# Fitting a minibinder to a DUF951 domain

The target, a DUF951 domain-containing protein from Bacillota, poses a problem of mixed chemistry. Its site sets nonpolar side chains among histidines, lysines and exposed loop backbone. A binder has to cover the greasy parts without stranding polar groups that would otherwise be satisfied by water.

Target sequence: MEKKQYALGDIVMMKKQHPCGTNAWEIIRMGADIKIRCTGCGHIVMLPRQKFERMLKKILEAAEEKAE

Starting binder, 93 residues: SRVRRLIRRARRAKSADEMQRLIVRAIRNMPRSSPERKARIVKRLIERLFRRFAKKDKDKALDRISEIAAAWHRKFGNAGVDELWFLHQDLAD

Here is the predicted structure of the unmutated complex.
Amino acid sequence: MEKKQYALGDIVMMKKQHPCGTNAWEIIRMGADIKIRCTGCGHIVMLPRQKFERMLKKILEAAEEKAE
Amino acid sequence: SRVRRLIRRARRAKSADEMQRLIVRAIRNMPRSSPERKARIVKRLIERLFRRFAKKDKDKALDRISEIAAAWHRKFGNAGVDELWFLHQDLAD
């Protein structure tokens, strides 16, 4: 299975919807942990990279200009 | 307290429907203080529900967890909710 390529600023969808109701998250920090922010309610979650990768369903919007 | 009694009844529930209803009722009756500690209590109840009832129908058990998490969010908003979201994902895997 091909690994998804994600980058800082991408908008992503998770396999299970967060109870806040919106399933579109902006990657706002990348390191050993990944920090994501809900585009609907602004909620911020920090995840270990492995956990983020297991939860990731797909990239909704690549942030080519933001990744710079 | 009423919440402690509801939790004890939920642990002994004979069906998944009864267990879910009692967990949701406990959430609705919880005081709003210390939501992170209370989320861990609900997390353990969800784990028990899944262990007891998922073998027969995994998809239904996952649906019940989603409904419990929604009830949590209605009561507490985003406070403590991520523990339940992560658990839902982990059990689905």

All structures and binding outcomes here come from computation, and none has been measured.

The starting binder works mainly through helix 5. Its W85 lies against target M14, H18, P19, W25, V45 and M55, with F86 beside it, while its D82, Q89 and D90 make polar contacts. From helix 4, its H73 reaches the target loop at P19 and C20. Every mutation below is in the binder, and each mutant is made from and compared with the current lead, the best design so far.

## 1. H73→Y, N78→G and Q89→L

Predicted binding after H73→Y, N78→G and Q89→L is much weaker, and no reliable complex emerges. In the current lead, H73 rests on target P19 and C20, and loop residue N78 on target H43. Q89 lies against target K15, K16 and M55 and hydrogen-bonds to the K16 backbone. Glycine removes a side chain and leucine cannot make that bond, but the mutations' separate effects are unknown.

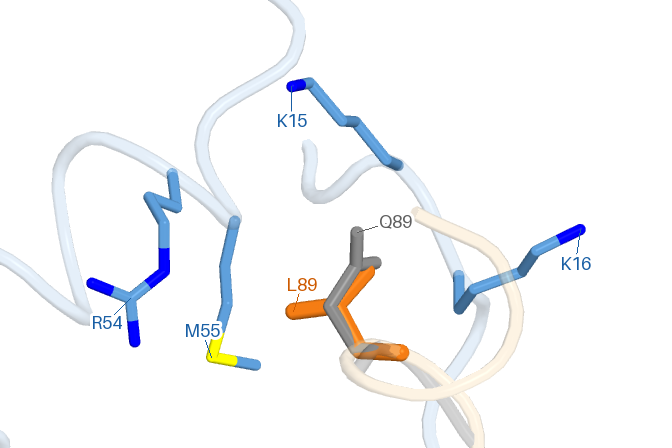
Q89→L laid onto the earlier design's pose near target K15, K16, R54 and M55, with the old side chain gray, the new one orange and target residues blue. Only one of the repeated predictions is pictured each time, with dashes for its possible hydrogen bonds; the text goes by what most predictions agree on, which may be fewer bonds.

## 2. V81→L

V81→L probably leaves the binder holding the target less tightly, according to the model. Valine at this helix 5 position touches target P19, and leucine reaches target H18 as well. Binder D82 gains contact with target V45, and binder D93 a salt bridge to target R54, but binder W85 loses P19. The longer side chain may crowd the tryptophan, at a cost the new contacts do not repay.

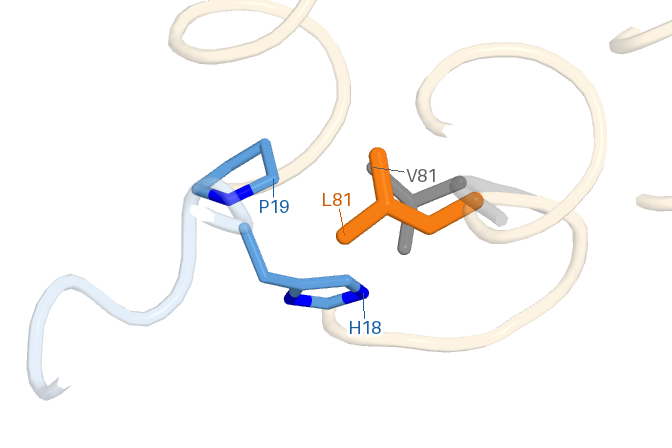
V81→L beside target H18 and P19.

## 3. F86→D

In the prediction, the F86→D mutant looks like a far worse binder than the current lead, with no dependable pose. F86 covers target V45, L47, K51 and M55. Although aspartate might seem a partner for the lysine, the patch is mostly nonpolar. The likely penalty is both losing the ring's surface and placing a charge among hydrophobic groups.

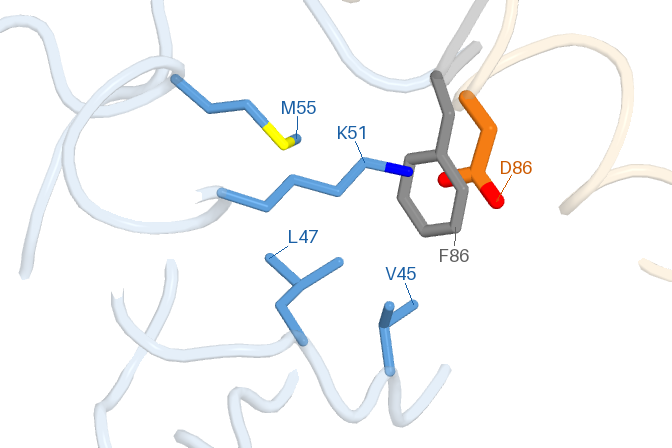
F86→D beside target V45, L47, K51 and M55.

## 4. W85→Y, F86→Y and Q89→F

Compared with the current lead, the binder carrying W85→Y, F86→Y and Q89→F shows a large predicted loss of affinity. The model cannot place it with confidence. Tyrosine is smaller than W85, which both fills its site and hydrogen-bonds to the backbone of target K16. Y86 brings a hydroxyl to a greasy patch, and F89 lacks glutamine's amide. Any of these could matter, and aromatic character alone appears insufficient.

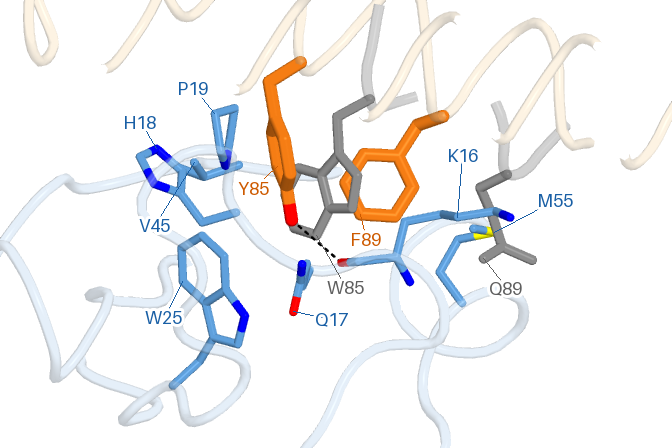
W85→Y and Q89→F near target K16, Q17, H18, P19, W25, V45 and M55.

## 5. D82→E and H88→I

With D82→E and H88→I, expected affinity is compromised. D82 hydrogen-bonds to target H18 and H43. The longer glutamate keeps H43 and touches target V45, but loses the H18 bond. Isoleucine rests on target K16 as H88 did, and binder W85 gains a hydrogen bond to the backbone of target Q17. The acid's extra length may fit poorly, though the isoleucine could equally be responsible.

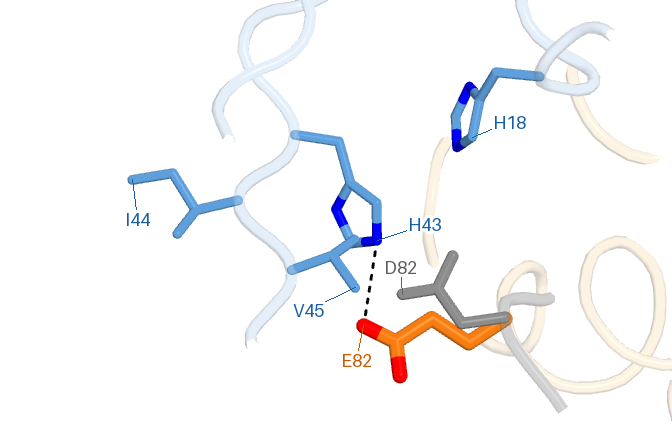
D82→E beside target H18, H43, I44 and V45.

## 6. A69→Q, F86→L and Q89→L

Modelled binding after A69→Q, F86→L and Q89→L is weaker. On helix 4, Q69 rests on target P19, which alanine only grazed. However, L86 scarcely reaches target V45, L47 and K51, and L89 keeps target K16 and M55 while losing K15 and the backbone bond.

Elsewhere, binder W85 loses target M55 and binder D82 its bond to target H18. New contacts join binder V81 to target H43, binder A92 to target K16, and W85 to the target Q17 backbone. Thinner coverage of the hydrophobic patch is a plausible cause, though no mutation is isolated.

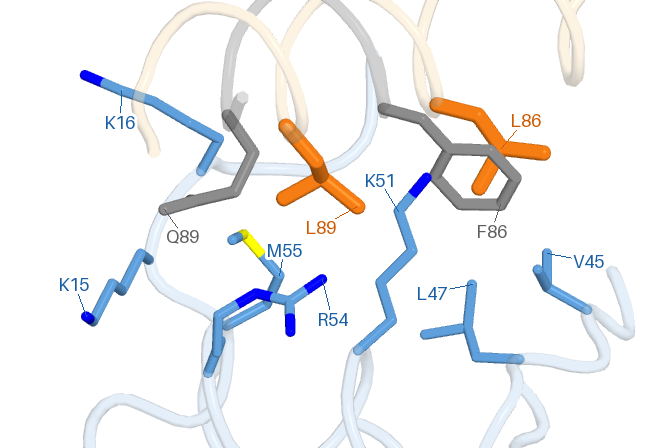
Q89→L and F86→L near target K15, K16, V45, L47, K51, R54 and M55.

## 7. Q89→E

Q89→E is predicted to leave the binder gripping the target far less tightly, without a credible pose. Glutamate has nearly the shape of glutamine, and the nearby target lysines might seem to welcome it. Yet it cannot donate a hydrogen bond as the amide can. Since the leucine-bearing mutant 6 still docks without that bond, the charge itself may be unwelcome beside the target's K16 backbone and M55.

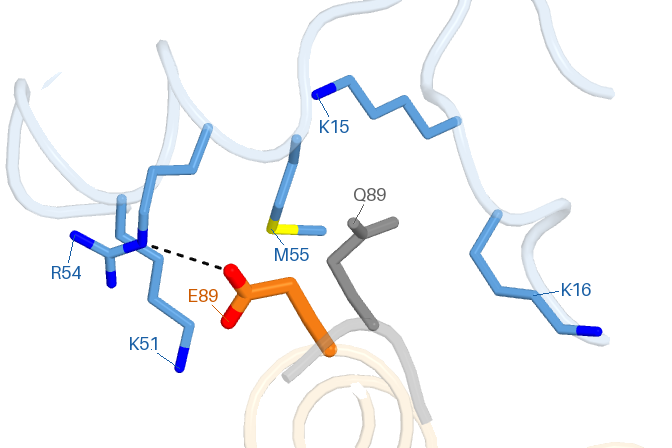
Q89→E beside target K15, K16, K51, R54 and M55.

## 8. W85→N, F86→V and Q89→V

The mutant with W85→N, F86→V and Q89→V looks, computationally, like a much worse binder than the current lead. No trustworthy complex forms. These mutations all shrink side chains on the contact face of helix 5, probably leaving too little to cover target W25, V45, L47 and M55. Valine and asparagine are also relatively poor helix formers.

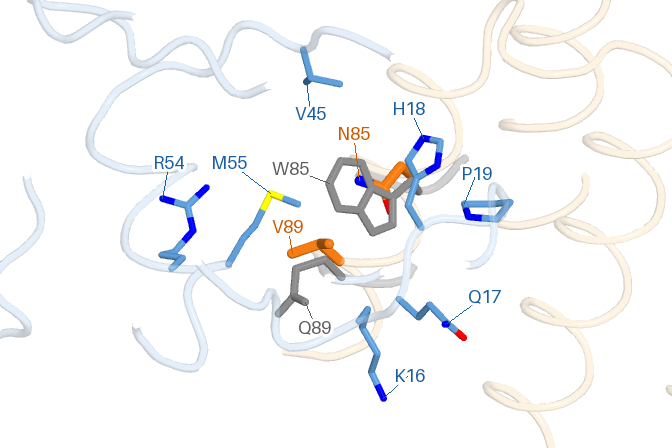
W85→N and Q89→V laid onto the earlier design's pose near target K16, Q17, H18, P19, V45, R54 and M55.

## 9. H73→Y

Relative to the current lead, the binder carrying H73→Y shows a predicted gain in affinity, and it becomes the new lead. Tyrosine contacts target P19 and C20 just as histidine did, but its broader ring may stack better on the proline. Binder W85 gains the bond to the target Q17 backbone and loses target V45, while binder D82 gives up its bond to target H18.

Mutant 1 also contained H73→Y, so its result probably traces to N78→G, Q89→L or the combination.

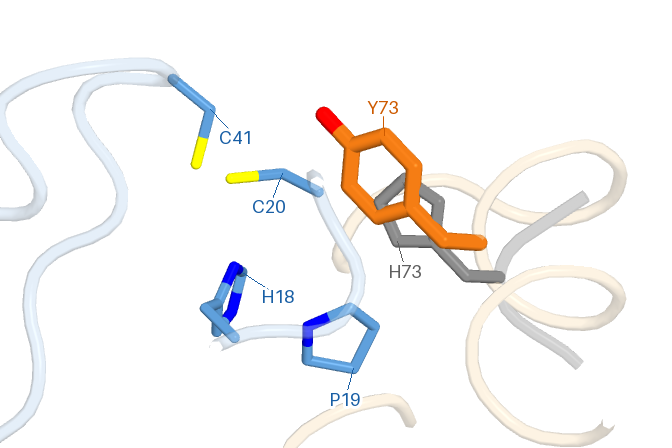
H73→Y beside target H18, P19, C20 and C41.

## 10. Y73→I, D82→L and F86→D

For Y73→I, D82→L and F86→D, computed affinity is severely compromised and the pose is unresolved. The mutant removes the ring on target P19 and C20, the hydrogen bond to target H43, and the ring over target V45 and L47. F86→D was very costly alone, so this result says little about the other mutations.

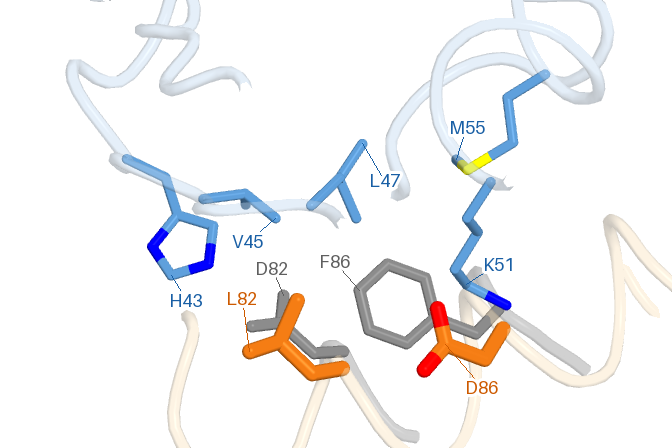
F86→D and D82→L laid onto the earlier design's pose near target H43, V45, L47, K51 and M55.

## 11. Q20→S and Q89→N

Binding after Q20→S and Q89→N is predicted to be stronger, and both mutations are carried forward. Binder position 20, in helix 2, makes no lasting target contact with either residue. N89 preserves the bond to the target K16 backbone and the packing on K16 and M55, while binder D93 gains a salt bridge to target K15. The shorter amide may make the same bond with less flexibility to lose, although an indirect effect of S20 remains possible.

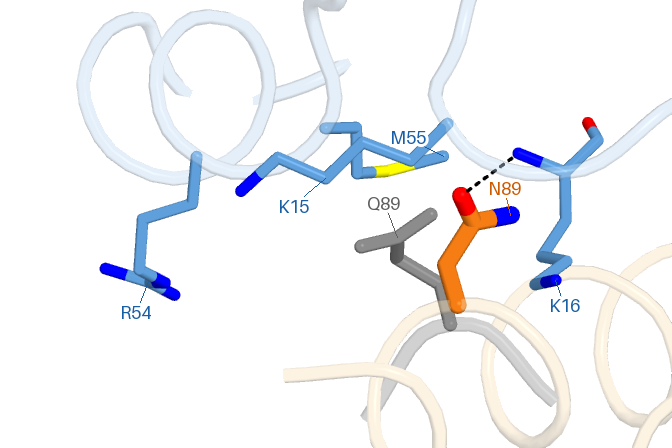
Q89→N beside target K15, K16, R54 and M55.

## 12. Y73→W and D82→G

Y73→W with D82→G probably leaves the binder attached far less tightly, as the model finds no convincing pose. Tryptophan may be too bulky for tyrosine's place on target P19 and C20. Glycine removes the side-chain bond to target H43 and may loosen helix 5. Either could account for the result.

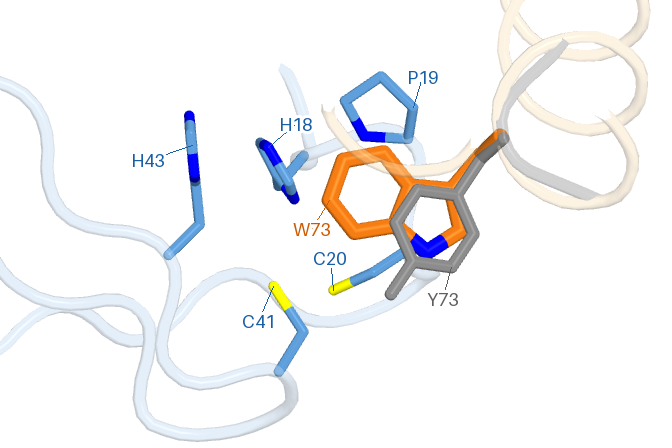
Y73→W laid onto the earlier design's pose near target H18, P19, C20, C41 and H43.

## 13. I7→V, A61→V and A69→L

The mutant with I7→V, A61→V and A69→L looks like a better binder in the prediction, and it takes over as the lead. Binder positions 7, in helix 1, and 61, in helix 4, have no persistent target contact before or after. A69 already rests on target P19 in the preceding lead, and leucine offers that proline more nonpolar surface. This may help, but so may altered packing within the binder.

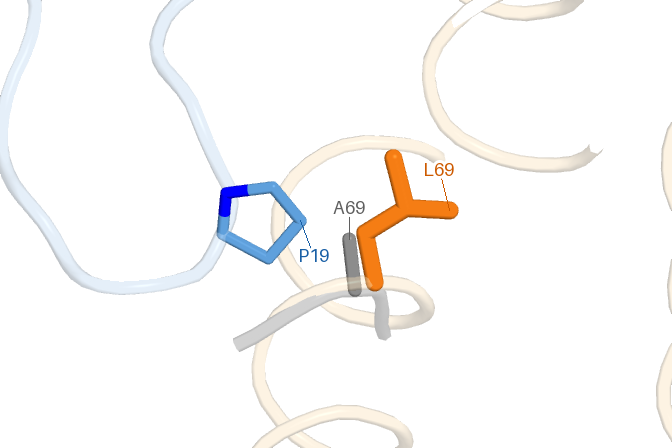
A69→L beside target P19.

## 14. L69→Y, A70→L and Y73→A

Against the current lead, the binder carrying L69→Y, A70→L and Y73→A shows a steep loss of modelled affinity and has no reliable placement. These positions all face target P19, which A70 only brushes. The mutations add bulk at 69 and 70 while stripping the ring from 73. The proline loop may need that bulk in a particular place, though crowding and lost contact cannot be told apart here.

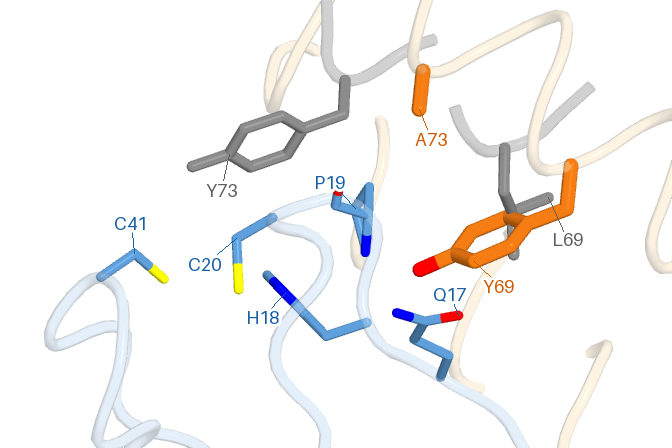
Y73→A and L69→Y near target Q17, H18, P19, C20 and C41.

## 15. L62→E, W85→L and N89→D

Predicted affinity with L62→E, W85→L and N89→D is badly compromised, and the binder's position is uncertain. L62, on helix 4, lies against target K16, where glutamate could in principle pair with the lysine. But L85 has neither tryptophan's breadth nor its ring NH for bonding to the target backbone around K16 and Q17. D89 repeats the amide-to-acid swap of mutant 7. These last two changes are the likelier causes.

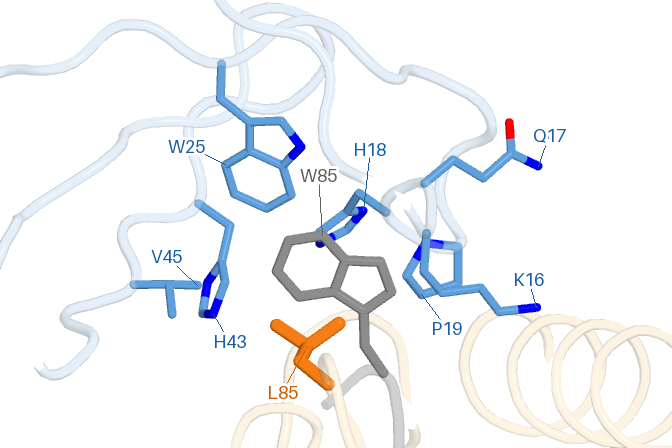
W85→L beside target K16, Q17, H18, P19, W25, H43 and V45.

## 16. L62→M, A70→G and D93→S

Computed binding after L62→M, A70→G and D93→S is stronger, making this mutant the current lead. Methionine keeps the contact with target K16, and glycine, like alanine, only skims target P19. At the binder's C-terminus, serine gives up the salt bridge to target K15 and barely reaches that residue. The contacts do not explain the gain, but they suggest that this salt bridge is dispensable.

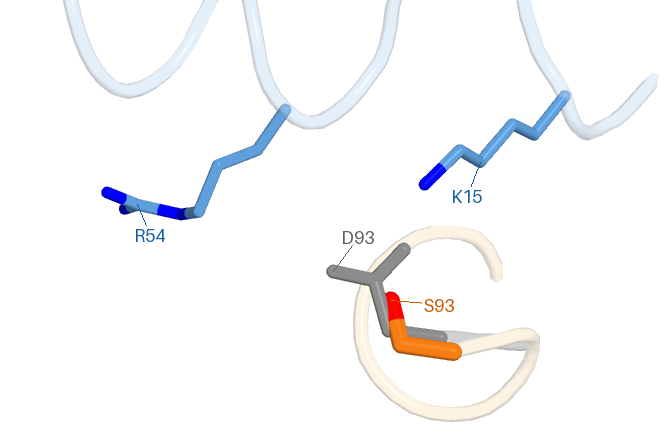
D93→S beside target K15 and R54.

## 17. L69→F and D82→S

L69→F with D82→S is expected to leave the binder holding the target much less tightly, and no well-defined complex results. A rigid phenyl ring may not fit where leucine meets target P19. Serine is shorter than aspartate and uncharged, so it may fail to hold target H43. Neither mutation is tested alone, and the current lead stays.

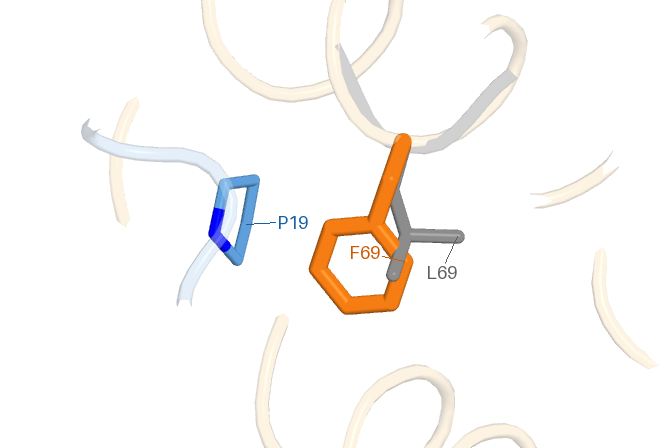
L69→F laid onto the earlier design's pose beside target P19.

## The final design

The best design overall is mutant 16, which carries I7→V, Q20→S, A61→V, L62→M, A69→L, A70→G, H73→Y, Q89→N and D93→S. It is predicted to bind far better than the starting binder, with a confidently modelled interface.

Final sequence: SRVRRLVRRARRAKSADEMSRLIVRAIRNMPRSSPERKARIVKRLIERLFRRFAKKDKDKVMDRISEILGAWYRKFGNAGVDELWFLHNDLAS

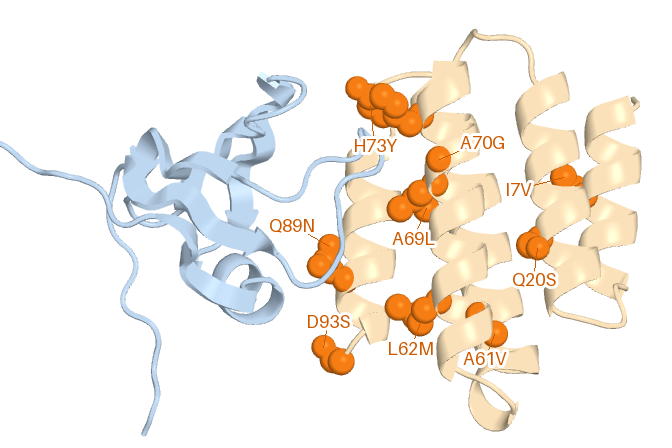
The whole final complex, with the target pale blue, the binder pale orange and side chains that differ from the start shown as orange spheres.

## What this target wants from a binder

The predictions favor a pair of large aromatic residues on helix 5. Binder W85 spans target M14, H18, P19, W25 and M55 and bonds to the K16 and Q17 backbone, while binder F86 covers target V45, L47, K51 and M55. Every mutant replacing either fares worse, although only F86→D is tested alone.

Around this pair, they favor aspartate at binder position 82 for target H43 and a neutral amide at 89 for the target's K15 and K16 backbone, with asparagine in the best design. On helix 4, tyrosine at 73 is preferred to histidine over target P19 and C20. Leucine at 69 and methionine at 62 suit target P19 and K16, though each arrives with other mutations. Binder N78 on target H43, H88 and A92 on target K16, and the salt bridge from binder D90 to target K51 complete the interface.

The predictions argue against acids at binder positions 86 and 89, despite the nearby lysines, and against enlarging V81 to leucine. Less certainly, they discourage aromatic rings at 69 and any replacement of D82.